Target, an Apple domain-containing protein from Nematostella vectensis: MFALTDLRGVFLYGVSIIAFTFSSSSFYSHYGSTLINSTFKSLVAENPGDCNLKCFDEEGCMSINYDRENKKCELNNATKETHSTRLVRHARSIYATIKSPPVFPECKNYKLLTDASRHKSFYQDQQFCDWNLVPGWYRFSGEAGTMMMNECLPKYDRCGGGYLGWMDGTLPLYAHGIVERIACFYRAGNCCAMMVNIRVRNCGCFYVYELKKPPACNLRYCGE

Starting design, a 93-residue minibinder: MTEEEKEIITVKKDIKEELKRVKKELKKVEKVSKTPSELAKLEMFKAETSRLAKKVDEYFKNGADLDELMDLFNEALDLELEMFHTYRAIRKQ

Co-folded model of the target and the binder:
């Protein structure tokens, strides 16, 4: 039985590049509100999620009003962003939009890091160099893994040799936006003997990292 | 009972029902998640659902005001909607 989250890179090639966008913030739902004068279709729905699904399947639907008491699902052709004065208080209603969260520029415009030698499991004593790395936003993909290595690997014969770079700290949630982190490089028993400030964003189905060239050639950003 | 007190009772009931739907939708996503990317997102949904459940407990215990409770409901519904979109995207593959 293979482990889907294991070090075997083959399954990483099967990962869809289609970004799933989502939000865990209240930005998309408004309890106790309704968007007046915007409804083009009304139907019955069991709950607000069901109403949202019906909107998703309906051409031209941009938002919903859901009356909890009557199970009435109103499909709207406007949003609070396009017609903000129409959003009014209505205690029994929930307003929500089906629009995907904004697609951030760095989630659309990034460079890929795909070299197998970047993967933490790549066993070779040949040294590789990130000195030529163009500063910008990057995504680990393909044989390099799906994200930057997030734990220290105290070895010198992996990731293409040299000082192995990993991200210190927790990966951000989608709602956290762009967060600042440190890329640490292992040397001589010290997991953070050298460091580079980086930025990270959760794009839904993948992470993007704002990287810059390390201060020396033998420092390499590793994937997993 | 004031109108605000009635609204607090109502929104608390709605939060409880919405949390049940969040947990149900999480189970649906779990059943269909197979690829490494889908499994990573599933773990994120599990963590968010746990965080939400703890936040609900804390807010109910500490007497959160109406605005805080309305925002909490919105957090729950937004999480459910994100899982709906994820479930559908997986099923269409």
């Amino acid at each position: 039985m293979f482990a889907l989250t294991d070090l075997r890179g083959v399954f990483l090639y099967g990962v869809s590049i289609i970004a799933f966008t989502f939000s865990s913030s209240s930005f998309y739902s408004h309890y106790g509100s309704t968007l007046i004068n915007s409804t083009f279709k009304s139907l019955v729905a069991e709950n607000p999620g069901d109403c949202n699904l019906k909107c998703f399947d309906e051409e031209g639907c941009m938002s919903i009003n859901y009356d909890r008491e009557n199970k009435k699902c109103e499909l709207n052709n406007a949003t609070k962003e396009t017609h903000s004065t129409r959003l009014v208080r209505h205690a029994r209603s929930i307003y929500a939009t089906i629009k995907s969260p904004p697609v951030f520029p760095e989630c659309k415009n990034y460079k890929l890091l795909t070299d197998a030698s970047r993967h933490k499991s790549f066993y070779q004593d040949q040294q590789f160099c990130d000195w030529n790395l163009v500063p910008g936003w990057y995504r680990f993909s393909g044989e390099a893994g799906t994200m930057m290595m997030n734990e220290c690997l105290p070895k010198y014969d992996r990731c293409g040799g040299g000082y192995l770079g990993w991200m210190d700290g927790t990966l951000p949630l989608y709602a956290h936006g762009i967060v600042e982190r440190i890329a640490c490089f292992y040397r001589a028993g010290n997991c953070c003997a050298m460091m580079v400030n980086i930025r990270v964003r959760n794009c839904g189905c993948f992470y993007v990292y704002e990287l810059k060239k390390p201060p020396a050639c033998n420092l390499r950003y590793c994937g997993e | 009972m004031t109108e605000e007190e009635k609204e607090i009772i109502t929104v608390k009931k709605d939060i409880k029902e919405e949390l049940k739907r969040v947990k149900k939708e999480l189970k649906k996503v779990e059943k269909v998640s197979k690829t490494p990317s889908e499994l990573a997102k599933l773990e994120m949904f599990k963590a968010e659902t746990s965080r939400l459940a703890k936040k609900v407990d804390e807010y109910f215990k500490n007497g959160a005001d109406l605005d805080e409770l309305m925002d909490l409901f919105n957090e729950a519904l937004d999480l459910e909607l994100e899982m709906f979109h994820t479930y559908r995207a997986i099923r269409k593959q």

The site combines a target strand (Y28 to Y31), a helix (P48 to D57) and loop residues such as F27, N47 and R68. The binder meets it mainly with helices 1 and 3. Nothing here is measured: all structures and effects are predicted. Each mutant is made from the template, the best design so far, and compared with it.

## Mutant 1

With K34R, F73W and L81N, the interface is predicted to bind far worse. In the template, F73 packs against target Y31 and I94, and L81 against target N52, while loop residue K34 makes no lasting contact. The mutant finds no reliable pose. Added bulk at 73 or lost hydrophobic surface at 81 may be responsible.

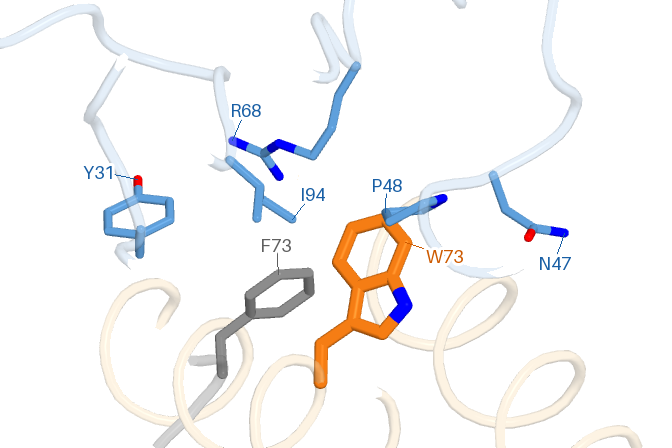
F73W near target Y31, R68 and I94, with the old side chain gray, the new one orange and target residues blue. Only one of the repeated predictions is pictured each time, with dashes for its possible hydrogen bonds; only those that persist from model to model count as bonds in the text.

## Mutant 2

The binder with D14Y, M70R and L79V is a far weaker predicted hit, with no dependable placement. Template D14 hydrogen-bonds to target Y31 and pairs with target R68, M70 lies against Y31, and L79 has no steady partner. Removing an acid and adding a base near R68 plausibly spoils the charge match.

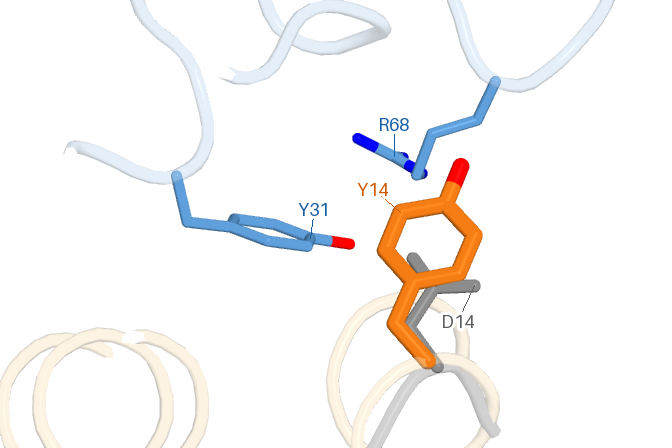
D14Y, laid onto the template's pose, with target Y31 and R68.

## Mutant 3

L77V alone seems to hurt predicted binding severely. L77, on helix 3, rests on target S29 and P48, and with valine no convincing pose emerges. The shorter, β-branched side chain probably fills this space poorly and suits the helix less.

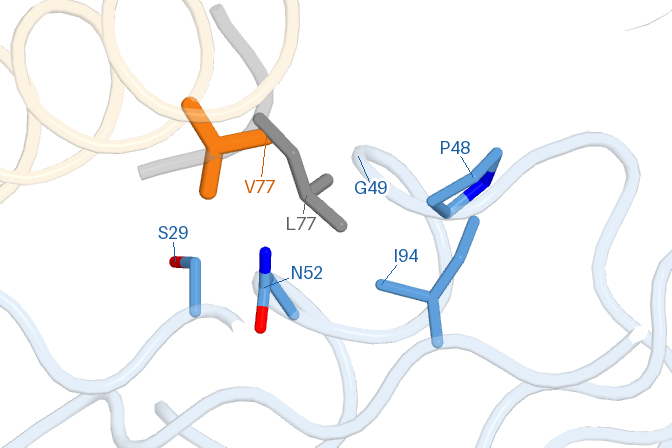
L77V among target S29, P48 and I94.

## Mutant 4

The R21L, F73Y, D78N mutant is predicted to be a better binder and becomes the template. L21 touches target N47 as arginine did. Y73 retains the packing on target Y31 and I94 and adds a hydrogen bond to target R68, which phenylalanine's ring cannot supply. N78 still bonds to target S29, but gives up target Y28 and reaches the backbone of target S25.

The pose shifts, bringing binder T10 and D14 to target R92 and binder E18 to R68. No mutation can be credited separately.

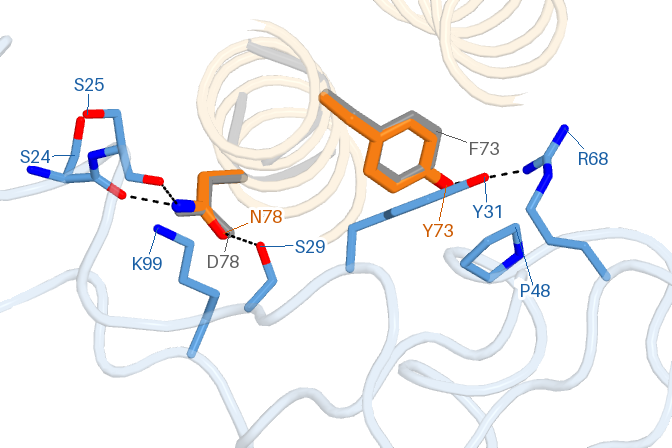
D78N and F73Y, with the old binder laid onto the new pose, near target S25, S29, Y31 and R68.

## Mutant 5

Carrying A89E, the binder forms a stronger predicted interaction, and this mutation is kept. Neither alanine nor glutamate at this helix 3 position holds a target contact. Binder Y73 gains packing on target R68, and L77 on target S29 and I94, but the contacts do not explain how.

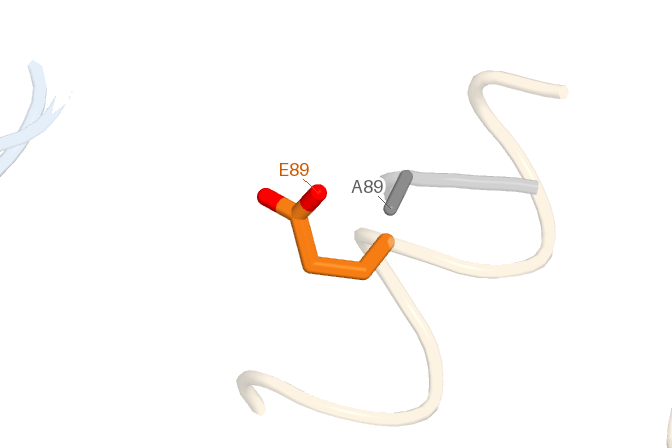
A89E, with no target residue close enough to draw.

## Mutant 6

When L21F, E80L and L81I are applied, predicted binding weakens. F21 still meets target N47. However, L80 cannot make E80's hydrogen bond to the backbone of target G49, and I81 keeps target N52 but loses F27. The binder shifts and loses its contacts with target R92.

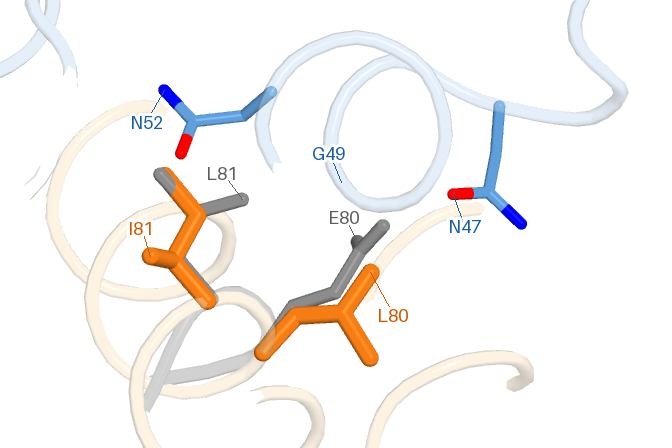
L81I and E80L, with the old binder laid onto the new pose, near target N47, G49 and N52.

## Mutant 7

With E48Y, L77I and E80L, the interface is expected to bind worse. Binder position 48, on helix 2, touches target F22 either way. I77 keeps target P48 but loses S29 and I94, and L80 again forfeits the bond to target G49. As with valine, β-branching at 77 may be a poor fit.

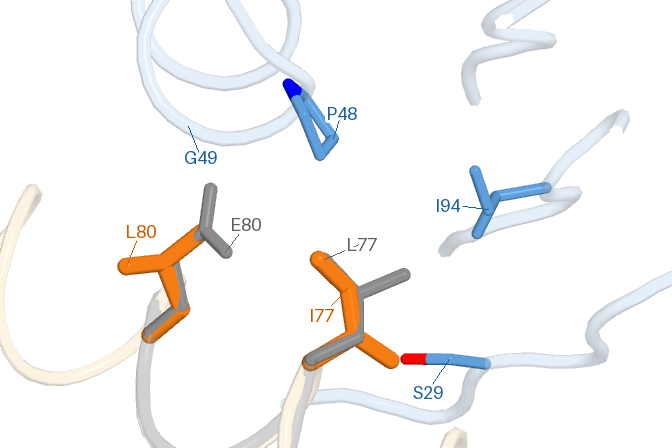
L77I and E80L, with the old binder laid onto the new pose, near target S29, P48, G49 and I94.

## Mutant 8

The binder with T10V, M70K and H85Y is a much weaker predicted hit. V10 preserves the contact with target R92. K70 still lies on target Y31 but puts a positive charge near target R89, a likely repulsion. Y85 keeps target N52 and F56, loses F27 and L53, and bonds to the K99 backbone. The pose moves, and the cause cannot be isolated.

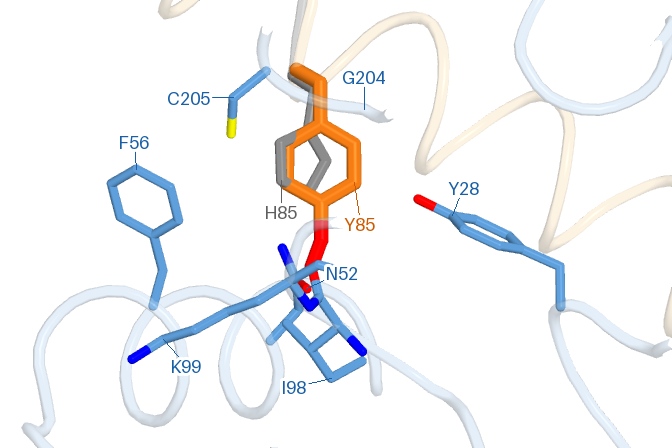
H85Y, with the old binder laid onto the new pose, near target N52, F56 and K99.

## Mutant 9

E18Y, N78K and L81F seem very damaging to predicted binding, leaving no reliable pose. In the template, E18 pairs with target R68, N78 bonds to target F27 and S29, and L81 packs on F27 and N52. Losing the salt bridge or crowding the helix 3 face could account for this.

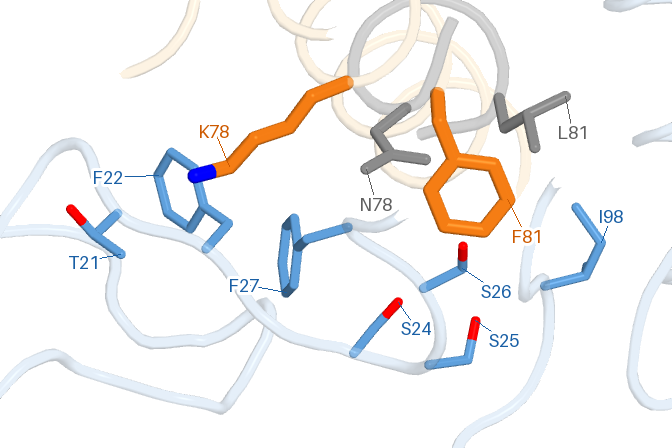
L81F and N78K near target S25, S26 and F27.

## Mutant 10

The E18Q, N74A, E80T mutant is computed to be a far worse binder. Neutral Q18 loses the salt bridge to target R68, and T80 loses its hold on target G49. N74 hydrogen-bonds to the backbone of target S29 and Y31, whereas alanine merely touches S29. The binder shifts, probably for want of these polar anchors.

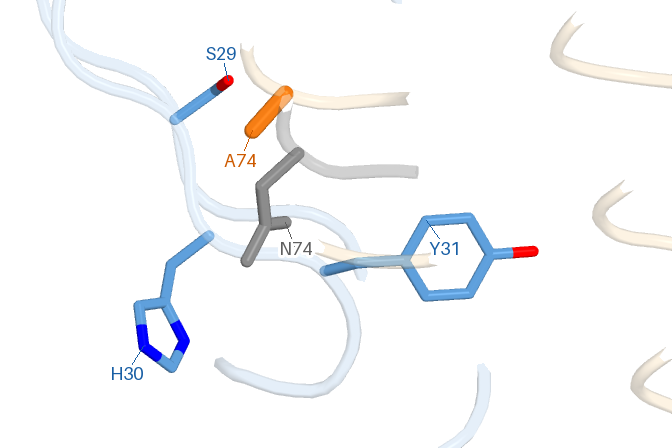
N74A beside target S29, H30 and Y31.

## Mutant 11

Carrying L21N, M70V and E80W, the binder forms a far weaker predicted interaction. N21 lets go of target N47, while V70 stays on target Y31. W80 packs on N47 and G49 in place of glutamate's hydrogen bond. The pose shifts, suggesting that the large ring is hard to accommodate.

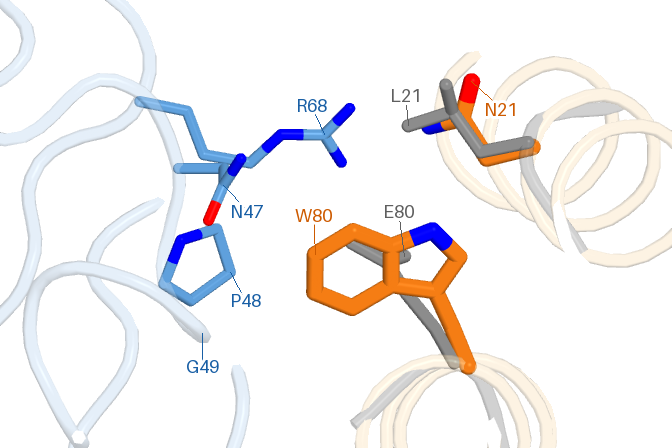
E80W and L21N, with the old binder laid onto the new pose, near target N47, P48 and G49.

## Mutant 12

When L77F, E80P and E82I are applied, predicted binding weakens sharply, and no credible pose remains. Phenylalanine may overfill L77's space among target S29, P48 and I94. Proline tends to disrupt helices, and isoleucine cannot reproduce E82's hydrogen bonds to target S25 and S26.

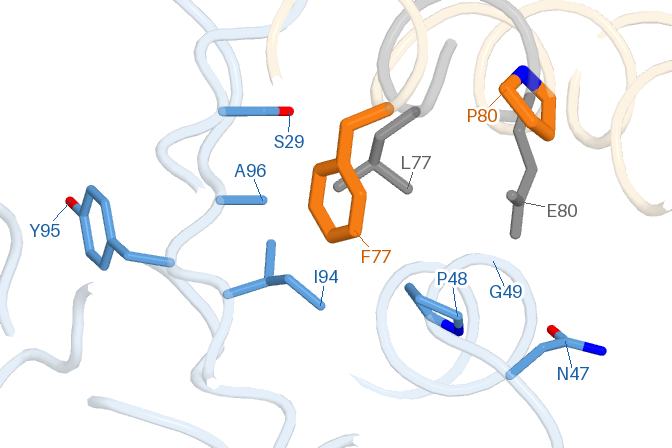
L77F and E80P, laid onto the template's pose, near target S29, P48, G49 and I94.

## Mutant 13

With V11L, F84R and H85Y, the interface is predicted to bind better, and this mutant becomes the template. L11 packs on target Y31 as valine did. R84 keeps phenylalanine's packing on target G49 and L53, adding a hydrogen bond to N47 and a salt bridge with D50. Y85 preserves histidine's contacts with target F27, N52, L53 and F56 and also reaches K99.

The new charge pair is a plausible source of the gain. H85Y also appears in mutant 8, so its own contribution is uncertain.

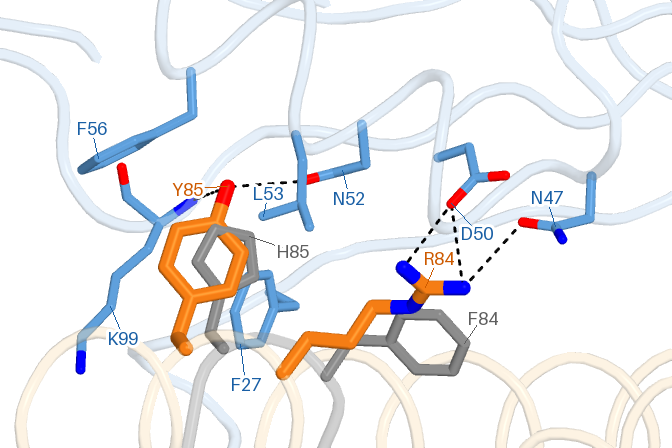
H85Y and F84R near target N47, D50, N52, L53 and F56.

## Mutant 14

The binder with N74S, E80Y and L81F is a weaker predicted hit. S74 still bonds to the target strand's backbone but loses the packing on S29 and H30. Y80 bonds to target N47, which E80 now only grazes, and F81 extends to target P48, G49 and A96. Meanwhile, binder L21 leaves N47, and Y85 loses target L53 and its bond to N52. New contacts may come at their neighbors' expense.

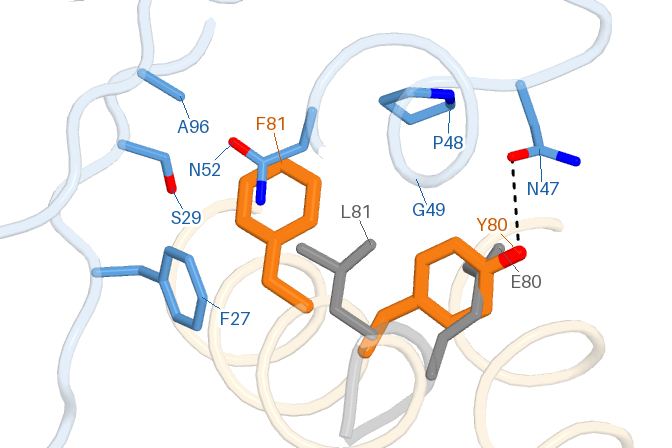
L81F and E80Y near target F27, N47, P48, G49 and N52.

## Mutant 15

E80Y alone seems to hurt predicted binding badly. Tyrosine packs on target G49, but binder R84 loses its bond to target N47, and T10 and D14 leave target R92. Since E80 makes little contact in this template, the ring probably disturbs the overall fit. The milder loss in mutant 14 suggests that its other mutations partly compensate.

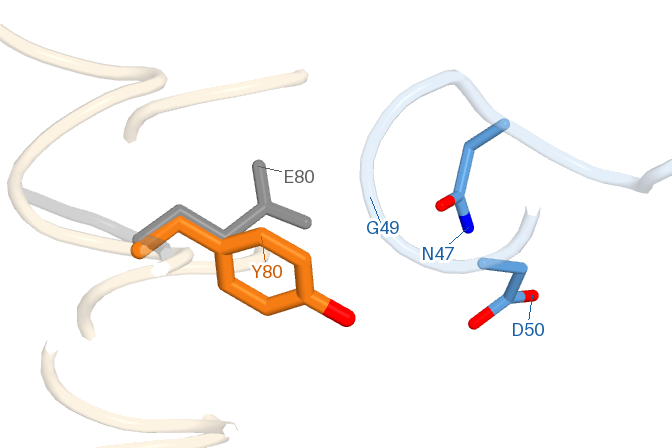
E80Y near target N47, G49 and D50.

## What the target wants

The best design is mutant 13, which carries V11L, R21L, F73Y, D78N, F84R, H85Y and A89E. It is predicted to bind far better than the start, with a confidently modelled interface.

Final design: MTEEEKEIITLKKDIKEELKLVKKELKKVEKVSKTPSELAKLEMFKAETSRLAKKVDEYFKNGADLDELMDLYNEALNLELEMRYTYREIRKQ

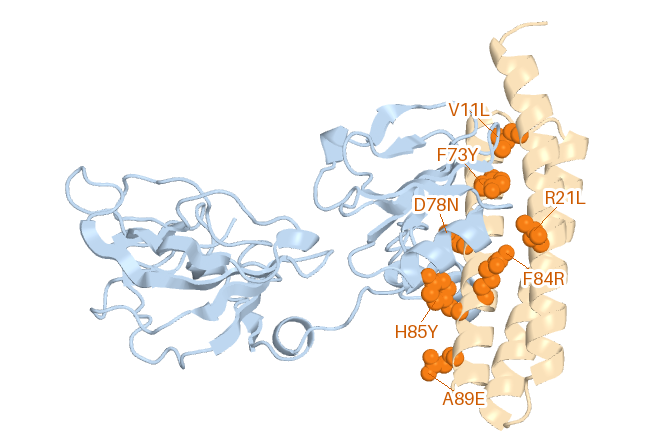
The final complex, with the target pale blue, the binder pale orange and side chains that differ from the start as orange spheres.

On binder helix 1, the predictions favor acids at 14, 17 and 18, facing target R68 and, for D14, R92. Binder L11, M70 and Y73 cover target Y31, with the Y73 hydroxyl reaching R68. Along helix 3, they favor asparagines at 74 and 78 to hydrogen-bond with the target strand, and leucines at 77 and 81 to pack on target P48, F27 and N52. Farther along, binder Y85 covers target L53 and F56, while R84 and R88 pair with target D50 and D57.

The predictions disfavor valine at 77 and tyrosine at 80, each tested alone. Evidence from combined mutations also argues against positive charge at 70, removing the acids at 14 or 18, and any tested replacement of L77, E80 or L81.